Student: The target is a DUF3574 domain-containing protein from Pantoea, possibly just one domain of it: MMMQTTLWFDLPSSASSAAGWSQFAERDITPHFPSPLTIYDGRGPQGNRKVLVLLHPADRASSESINALRDKFKNRFATQPVTRIDSLVCAAL

The starting binder is an antibody Fv: VH: QVQLVQSGAEVKKPGASVKVSCKASGYTFTYYYMHWVRQAPGQGLEWMGNILPGTGYTNYAEKFKNRVTMTRDTSISTAYMELSRLRSDDTAVYYCARDTLSDDLAYWGQGTLVTVSS VL: DIVMTQSPLSLPVTPGEPASISCRSSQNLTEDGYPSLLEWYLQKPGQSPQLLIYKISERASGVPDRFSGSGSGTDFTLKISRVEAEDVGVYYCFQAFQYPYTFGQGTKVEIK

Folding the sequences together gives this model.
């Protein structure tokens, strides 16, 4: 049984945010979540948004890692809370 | 309360290997990078690398990349640093340190003295 | 590798007087879009290092307000407004801006 989690990372409205995002993804996203993931470029009410979709076990350890990531992004970029959307899924890998 | 408790002092001969342990308690071991920092007698601090215990992902300083291996055992919340092909200038105190969500090293182990002598 | 250069390397102080330690990086650490991951650590005699300042200017929990950090670009400063006897030890600046992470050489603060 797997969980699909979608995270909305709202970036500050500056071109320099792209470099900070790349560092965040390389240090904090990819190493924590080697499972299948996709990052989409999107727009939200506050401008540019990165949408992370990841597939992970439906367990407490994964959920706590995801919440730690949300808190780290908020701290680093001084932004609104990172929206988290969970869906329980059956997935063929 | 966060605690990092390291293994005891070791005496090694040149060419040997040493494996230092760092037992963590008081937090979710898998969340935070564990860093290894060494300090030769009378010298400054030198970052060696880190490991993310949840996945085993590692980053090593180039100086140590061919001789260091960082591992962990999540079932006992313990990180390990192994340094091989020891030489006399590897004599140092080796520290583990846990990072935080602010990307700093707020929690340090007590240090492990490794002496490399013939 | 980012080289962190501290000055002075030895700093004898009189208790009650201010002290200032400089740290210069070989690269800009405050570029837009990058985190400001410049930190200061104190290692008191016989102890493990302890975090004093993170994010250039934020005091760690339990650190007295006589410690302050500042700087931008490549130039960073730790100030102690009034040195106390318990402040002796070696101070290190540290960058976590990019791998490999690096420390300065250390500044030994001692009572003269």

Where do they meet?

Tutor: Mostly on two helical stretches of the target, roughly S16 to H32 and E64 to F77, with neighbouring loops. H: and L: mark the binder's heavy and light chains, each numbered sequentially, and unprefixed residues are the target's. Every structure and effect here comes from computation rather than measurement.

Student: What does L:P35A do in CDR-L1?

Tutor: It is predicted to strengthen binding, and becomes the running best. Proline rests against R76 but has no backbone NH to donate. Alanine keeps that contact and adds a backbone-to-backbone hydrogen bond with R76, a likely source of the gain. H:L101 also gains a backbone hydrogen bond to N75.

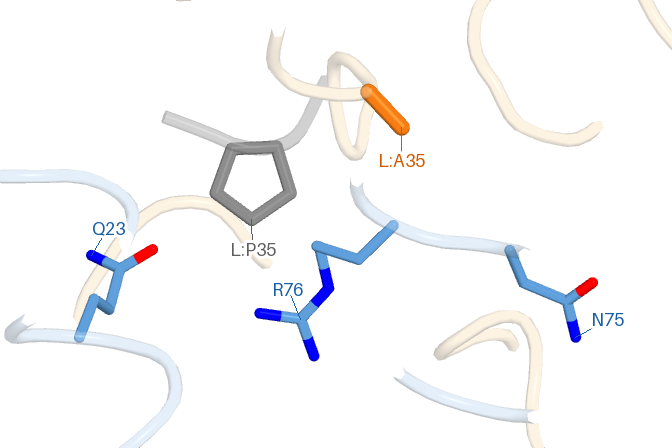
L:P35A near Q23, N75 and R76, with the old side chain gray, the new one orange and target residues blue. Here and below, any dashes link polar atoms that lie close in one sampled model; the text follows the consensus of the predictions, so the two can differ.

Student: And H:T55L in CDR-H2?

Tutor: This mutant is predicted to weaken binding. Threonine hydrogen-bonds to the P31 backbone and lies against P34. Leucine has no hydroxyl, and the binder shifts, placing it by S62, S65 and I66. The new contacts apparently don't repay those lost around P31 and R27.

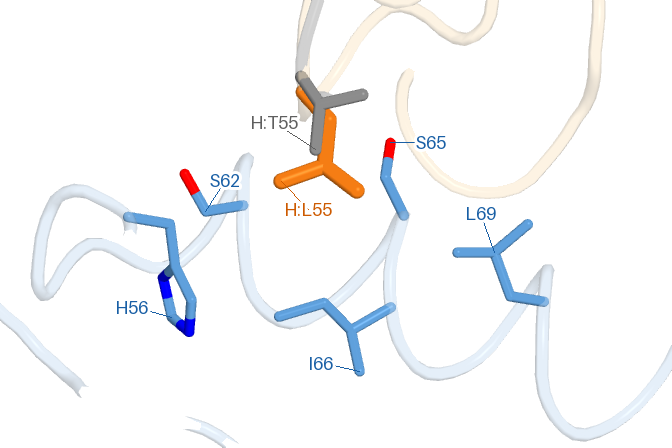
H:T55L near H56, S62, S65, I66 and L69, with the old binder overlaid on the new pose.

Student: What about H:D103E with L:D32Y?

Tutor: Together they are predicted to weaken binding. In CDR-H3, aspartate forms salt bridges with K72 and R76. The longer glutamate pairs with R27 and R76 instead, still near the like-charged D28. The tyrosine adds contacts with S16 and A19. Losing the K72 bridge may matter, but neither replacement is tested alone.

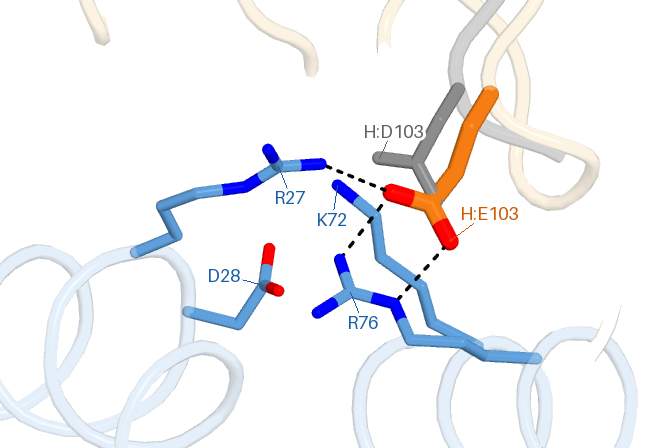
H:D103E among R27, D28, K72 and R76.

Student: L:K55L, in CDR-L2?

Tutor: Weaker binding is predicted. Lysine donates a hydrogen bond to the N75 backbone, while leucine makes no lasting target contact. That suggests a need for a long, polar side chain here.

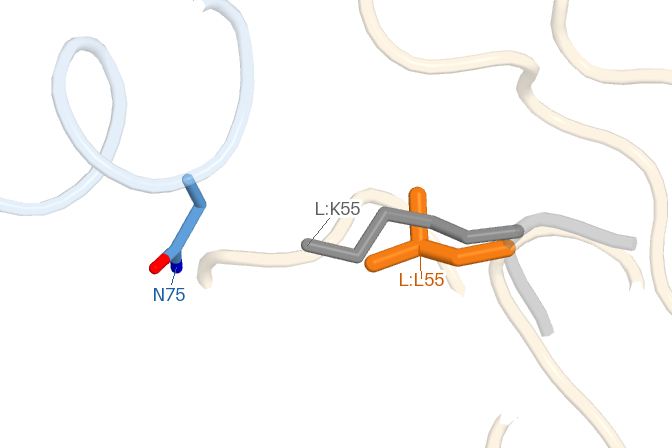
L:K55L beside N75.

Student: Suppose we combine H:L52V and H:Y57H in CDR-H2?

Tutor: The pair is predicted to strengthen binding and joins the running best. Valine gives up leucine's contact with P31 but keeps H32, and histidine sits on P31 as tyrosine does. H:Y33 and H:T55 gain contact with H32, and H:T28 hydrogen-bonds to E64. Smaller side chains may let the loops settle closer, though the credit is shared.

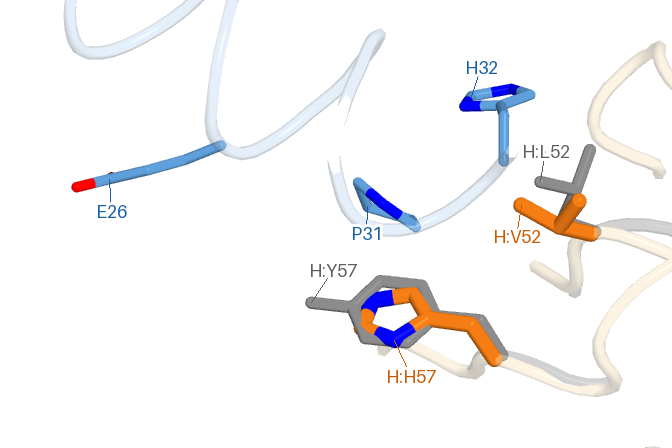
H:L52V and H:Y57H near E26, P31 and H32.

Student: How about H:T28S, H:T30S and H:Y31F in CDR-H1, plus L:E31L?

Tutor: These are predicted to strengthen binding, so all four enter the running best. H:F31 keeps tyrosine's contacts with H32, S65 and A68 and adds F33, L69 and K72. Without the hydroxyl, the ring plausibly suits this largely nonpolar patch better. L:L31 meets S16, whereas glutamate only grazes A19, and neighbouring L:D32 gains a backbone hydrogen bond to S14. H:S28 loses the hydrogen bond to E64, and position H:30 stays clear of the target. No single replacement can claim the gain.

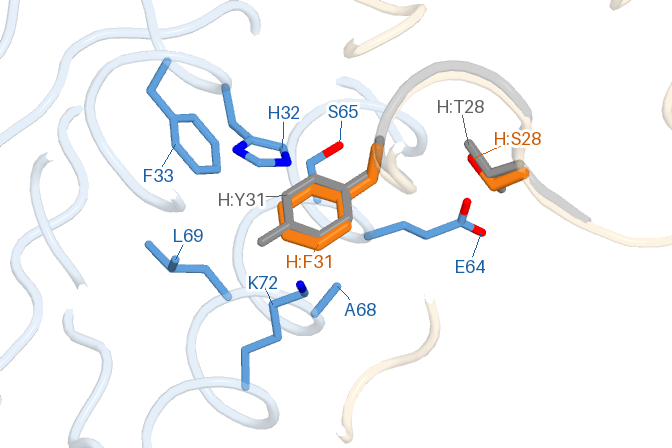
H:Y31F and H:T28S with H32, F33, E64, S65, A68, L69 and K72.

Student: L:G33M with L:Y99D?

Tutor: Predicted binding is about unchanged, so the running best stays. Methionine reaches P12 and S14, which glycine only brushes, while aspartate in CDR-L3 loses tyrosine's contact with R27. The effects might cancel, or both might be small.

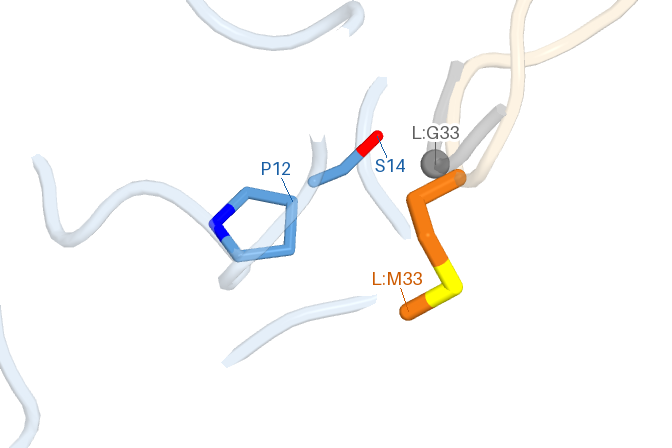
L:G33M beside P12 and S14.

Student: What happens with H:D99L in CDR-H3?

Tutor: It is predicted to weaken binding greatly. Aspartate's salt bridge with K72 disappears, and leucine finds no stable partner on the target. H:F31 also loses F33 and L69, and H:L101 loses A68, so the charge pair probably helps position the surrounding nonpolar contacts.

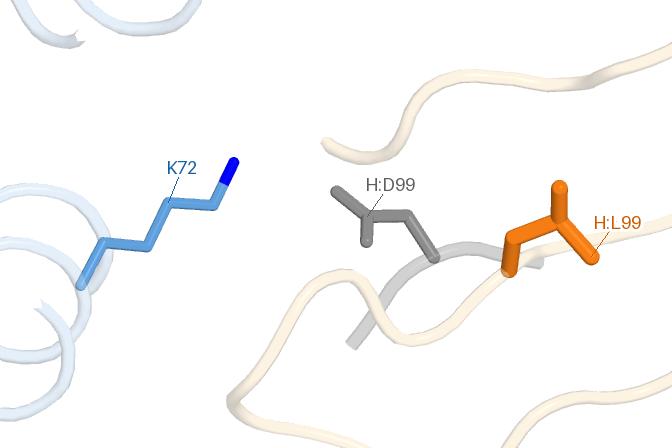
H:D99L beside K72.

Student: And L:Y34T?

Tutor: The prediction hardly moves, and tyrosine stays. It touches G20, Q23, R76 and F77, with hydrogen bonds to Q23 and R76. Threonine retains only the packing against R76 and F77. Perhaps that is the useful part, but the contacts don't explain why losing so much costs so little.

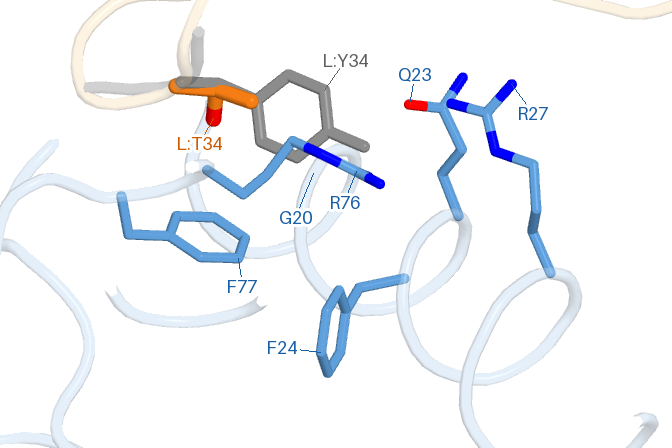
L:Y34T among G20, Q23, F24, R27, R76 and F77.

Student: What of H:F31M, H:Y32F, H:V52A and L:G33W together?

Tutor: The combination is predicted to weaken binding. Methionine lies by E64 and S65, abandoning most of phenylalanine's patch. Alanine trades H32 for P31, and position H:32 is marginal with either ring. Tryptophan gains contacts including P12, S16 and F77, but L:L31 loses S16 and L:D32 its hydrogen bond to S14. The vacated patch is one suspect among several.

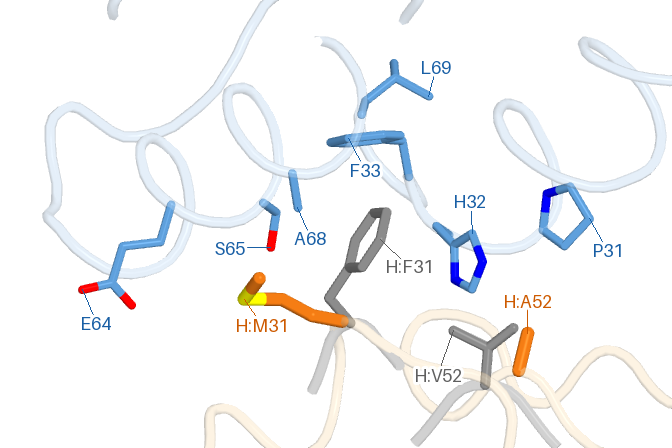
H:F31M and H:V52A near P31, H32, F33, E64, S65, A68 and L69.

Student: H:T55I?

Tutor: It is predicted to weaken binding. Isoleucine branches like threonine and touches P31 and P34, but loses H32 and the hydrogen bond to the P31 backbone. Leucine lacks that bond too, which points to the value of threonine's hydroxyl.

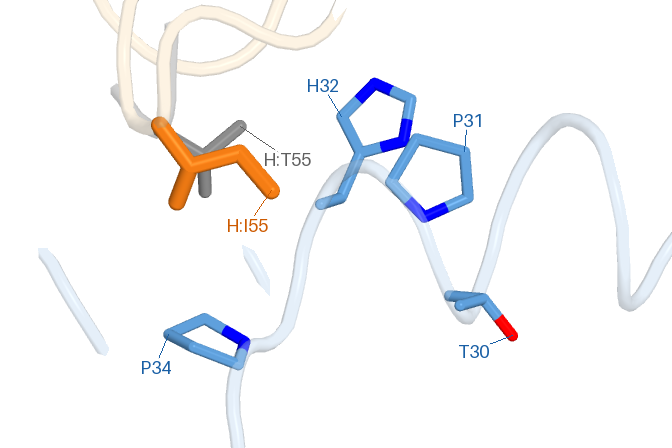
H:T55I near T30, P31, H32 and P34.

Student: H:H57F?

Tutor: Binding is predicted to stay much the same, and histidine remains. Both rings lie against P31, so a flat face on the proline seems to be enough.

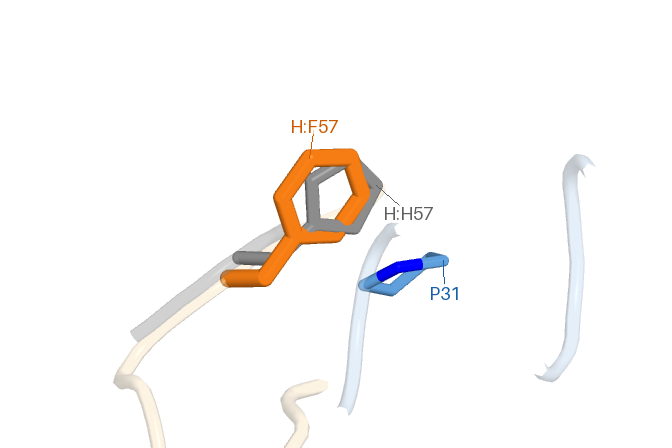
H:H57F against P31.

Student: Take H:F31L, H:T100L, L:D32L and L:K55R as a group.

Tutor: That mutant is predicted to weaken binding sharply. H:L31 moves to E64 and S65, with a backbone hydrogen bond to K72, and H:L100 loses threonine's faint touch on K72. L:L32 makes backbone hydrogen bonds to S14 and S16, and arginine adds a bond to N75. Meanwhile H:D99 loses its K72 salt bridge, and H:L101 leaves A68 and K72. The broken bridge echoes H:D99L, though we can't tell which replacement is responsible.

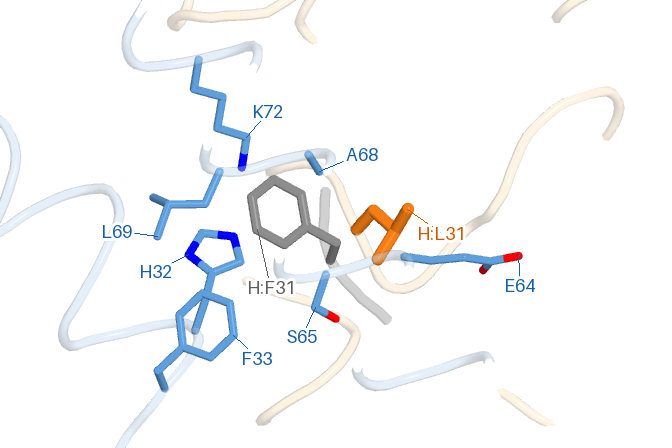
H:F31L with H32, F33, E64, S65, A68, L69 and K72.

Student: What does H:F31G do by itself?

Tutor: The predicted effect is to weaken binding. Glycine only skims H32, and the ring's whole set of contacts is gone. This single replacement supports the idea that filling the patch matters.

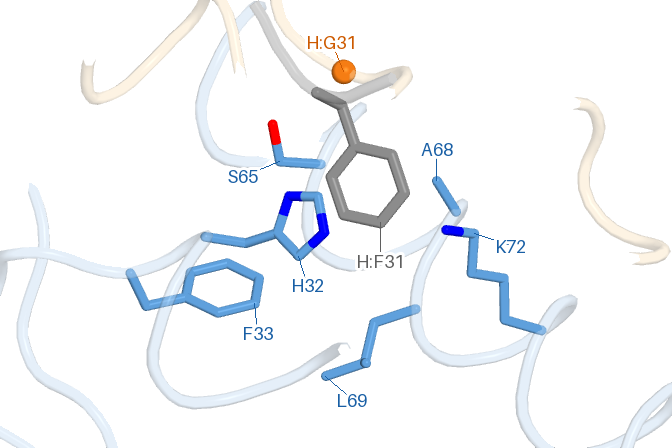
H:F31G with H32, F33, S65, A68, L69 and K72.

Student: And H:F31H?

Tutor: Histidine is predicted to weaken binding as well. It sits by E64 and S65, hydrogen-bonding to S65, instead of covering F33, A68 and L69. A ring alone seems insufficient, and this one may be too small or too polar.

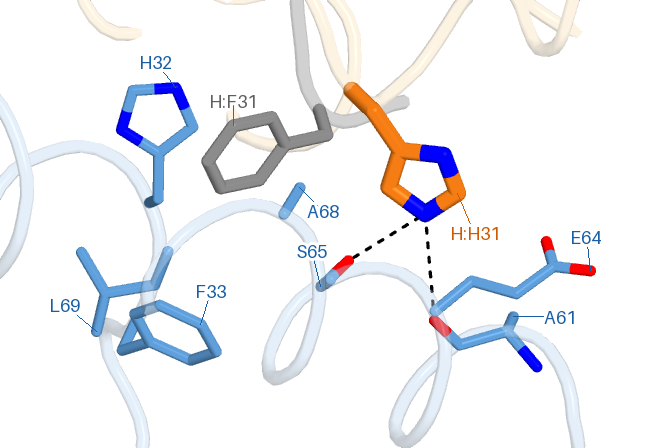
H:F31H with H32, F33, A61, E64, S65, A68 and L69.

Student: H:Y33F, in the same loop?

Tutor: No clear change in binding is predicted, so tyrosine stays. The ring still meets H32, but the hydrogen bond to the R27 backbone goes, as does the contact between H:F31 and F33. That hydroxyl appears dispensable.

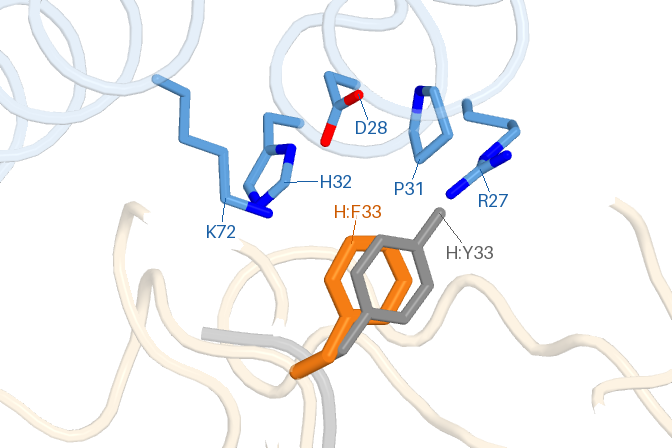
H:Y33F near R27, D28, P31, H32 and K72.

Student: Which design comes out best overall?

Tutor: The one carrying H:T28S, H:T30S, H:Y31F, H:L52V, H:Y57H, L:E31L and L:P35A. It is predicted to bind far more strongly than the start, with a confidently modelled interface.

Its sequence is: VH: QVQLVQSGAEVKKPGASVKVSCKASGYSFSFYYMHWVRQAPGQGLEWMGNIVPGTGHTNYAEKFKNRVTMTRDTSISTAYMELSRLRSDDTAVYYCARDTLSDDLAYWGQGTLVTVSS VL: DIVMTQSPLSLPVTPGEPASISCRSSQNLTLDGYASLLEWYLQKPGQSPQLLIYKISERASGVPDRFSGSGSGTDFTLKISRVEAEDVGVYYCFQAFQYPYTFGQGTKVEIK

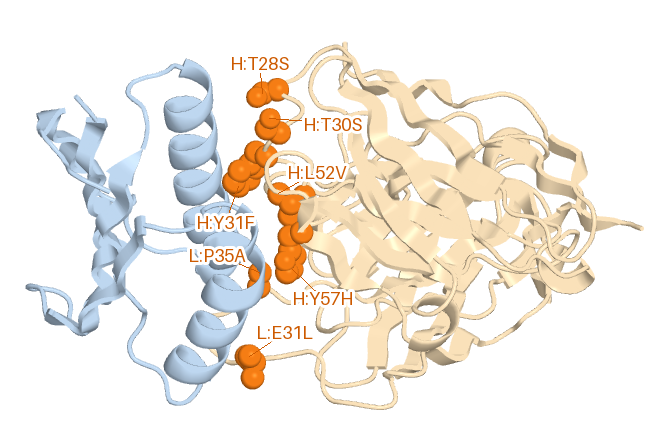
The whole final complex, with the target pale blue, the binder pale orange and the side chains that differ from the start as orange spheres.

Student: So what does this target want from a binder?

Tutor: The predictions favor an acidic side chain at H:99 facing K72, and phenylalanine at H:31 covering H32, F33, A68 and L69. They favor hydrogen-bond donors for exposed target backbone: threonine at H:55 for P31 and lysine at L:55 for N75. Alanine is preferred to proline at L:35, against R76. Less certainly, since they change only in groups, aspartate suits H:103 between K72 and R76, and valine suits H:52 against H32.

There is latitude at H:33 and H:57, where phenylalanine serves about equally, and at L:34, which accepts threonine. The predictions argue against nonpolar replacements at H:99, H:55 or L:55, against smaller or more polar residues at H:31, and against adding contacts elsewhere at the cost of the K72 salt bridges.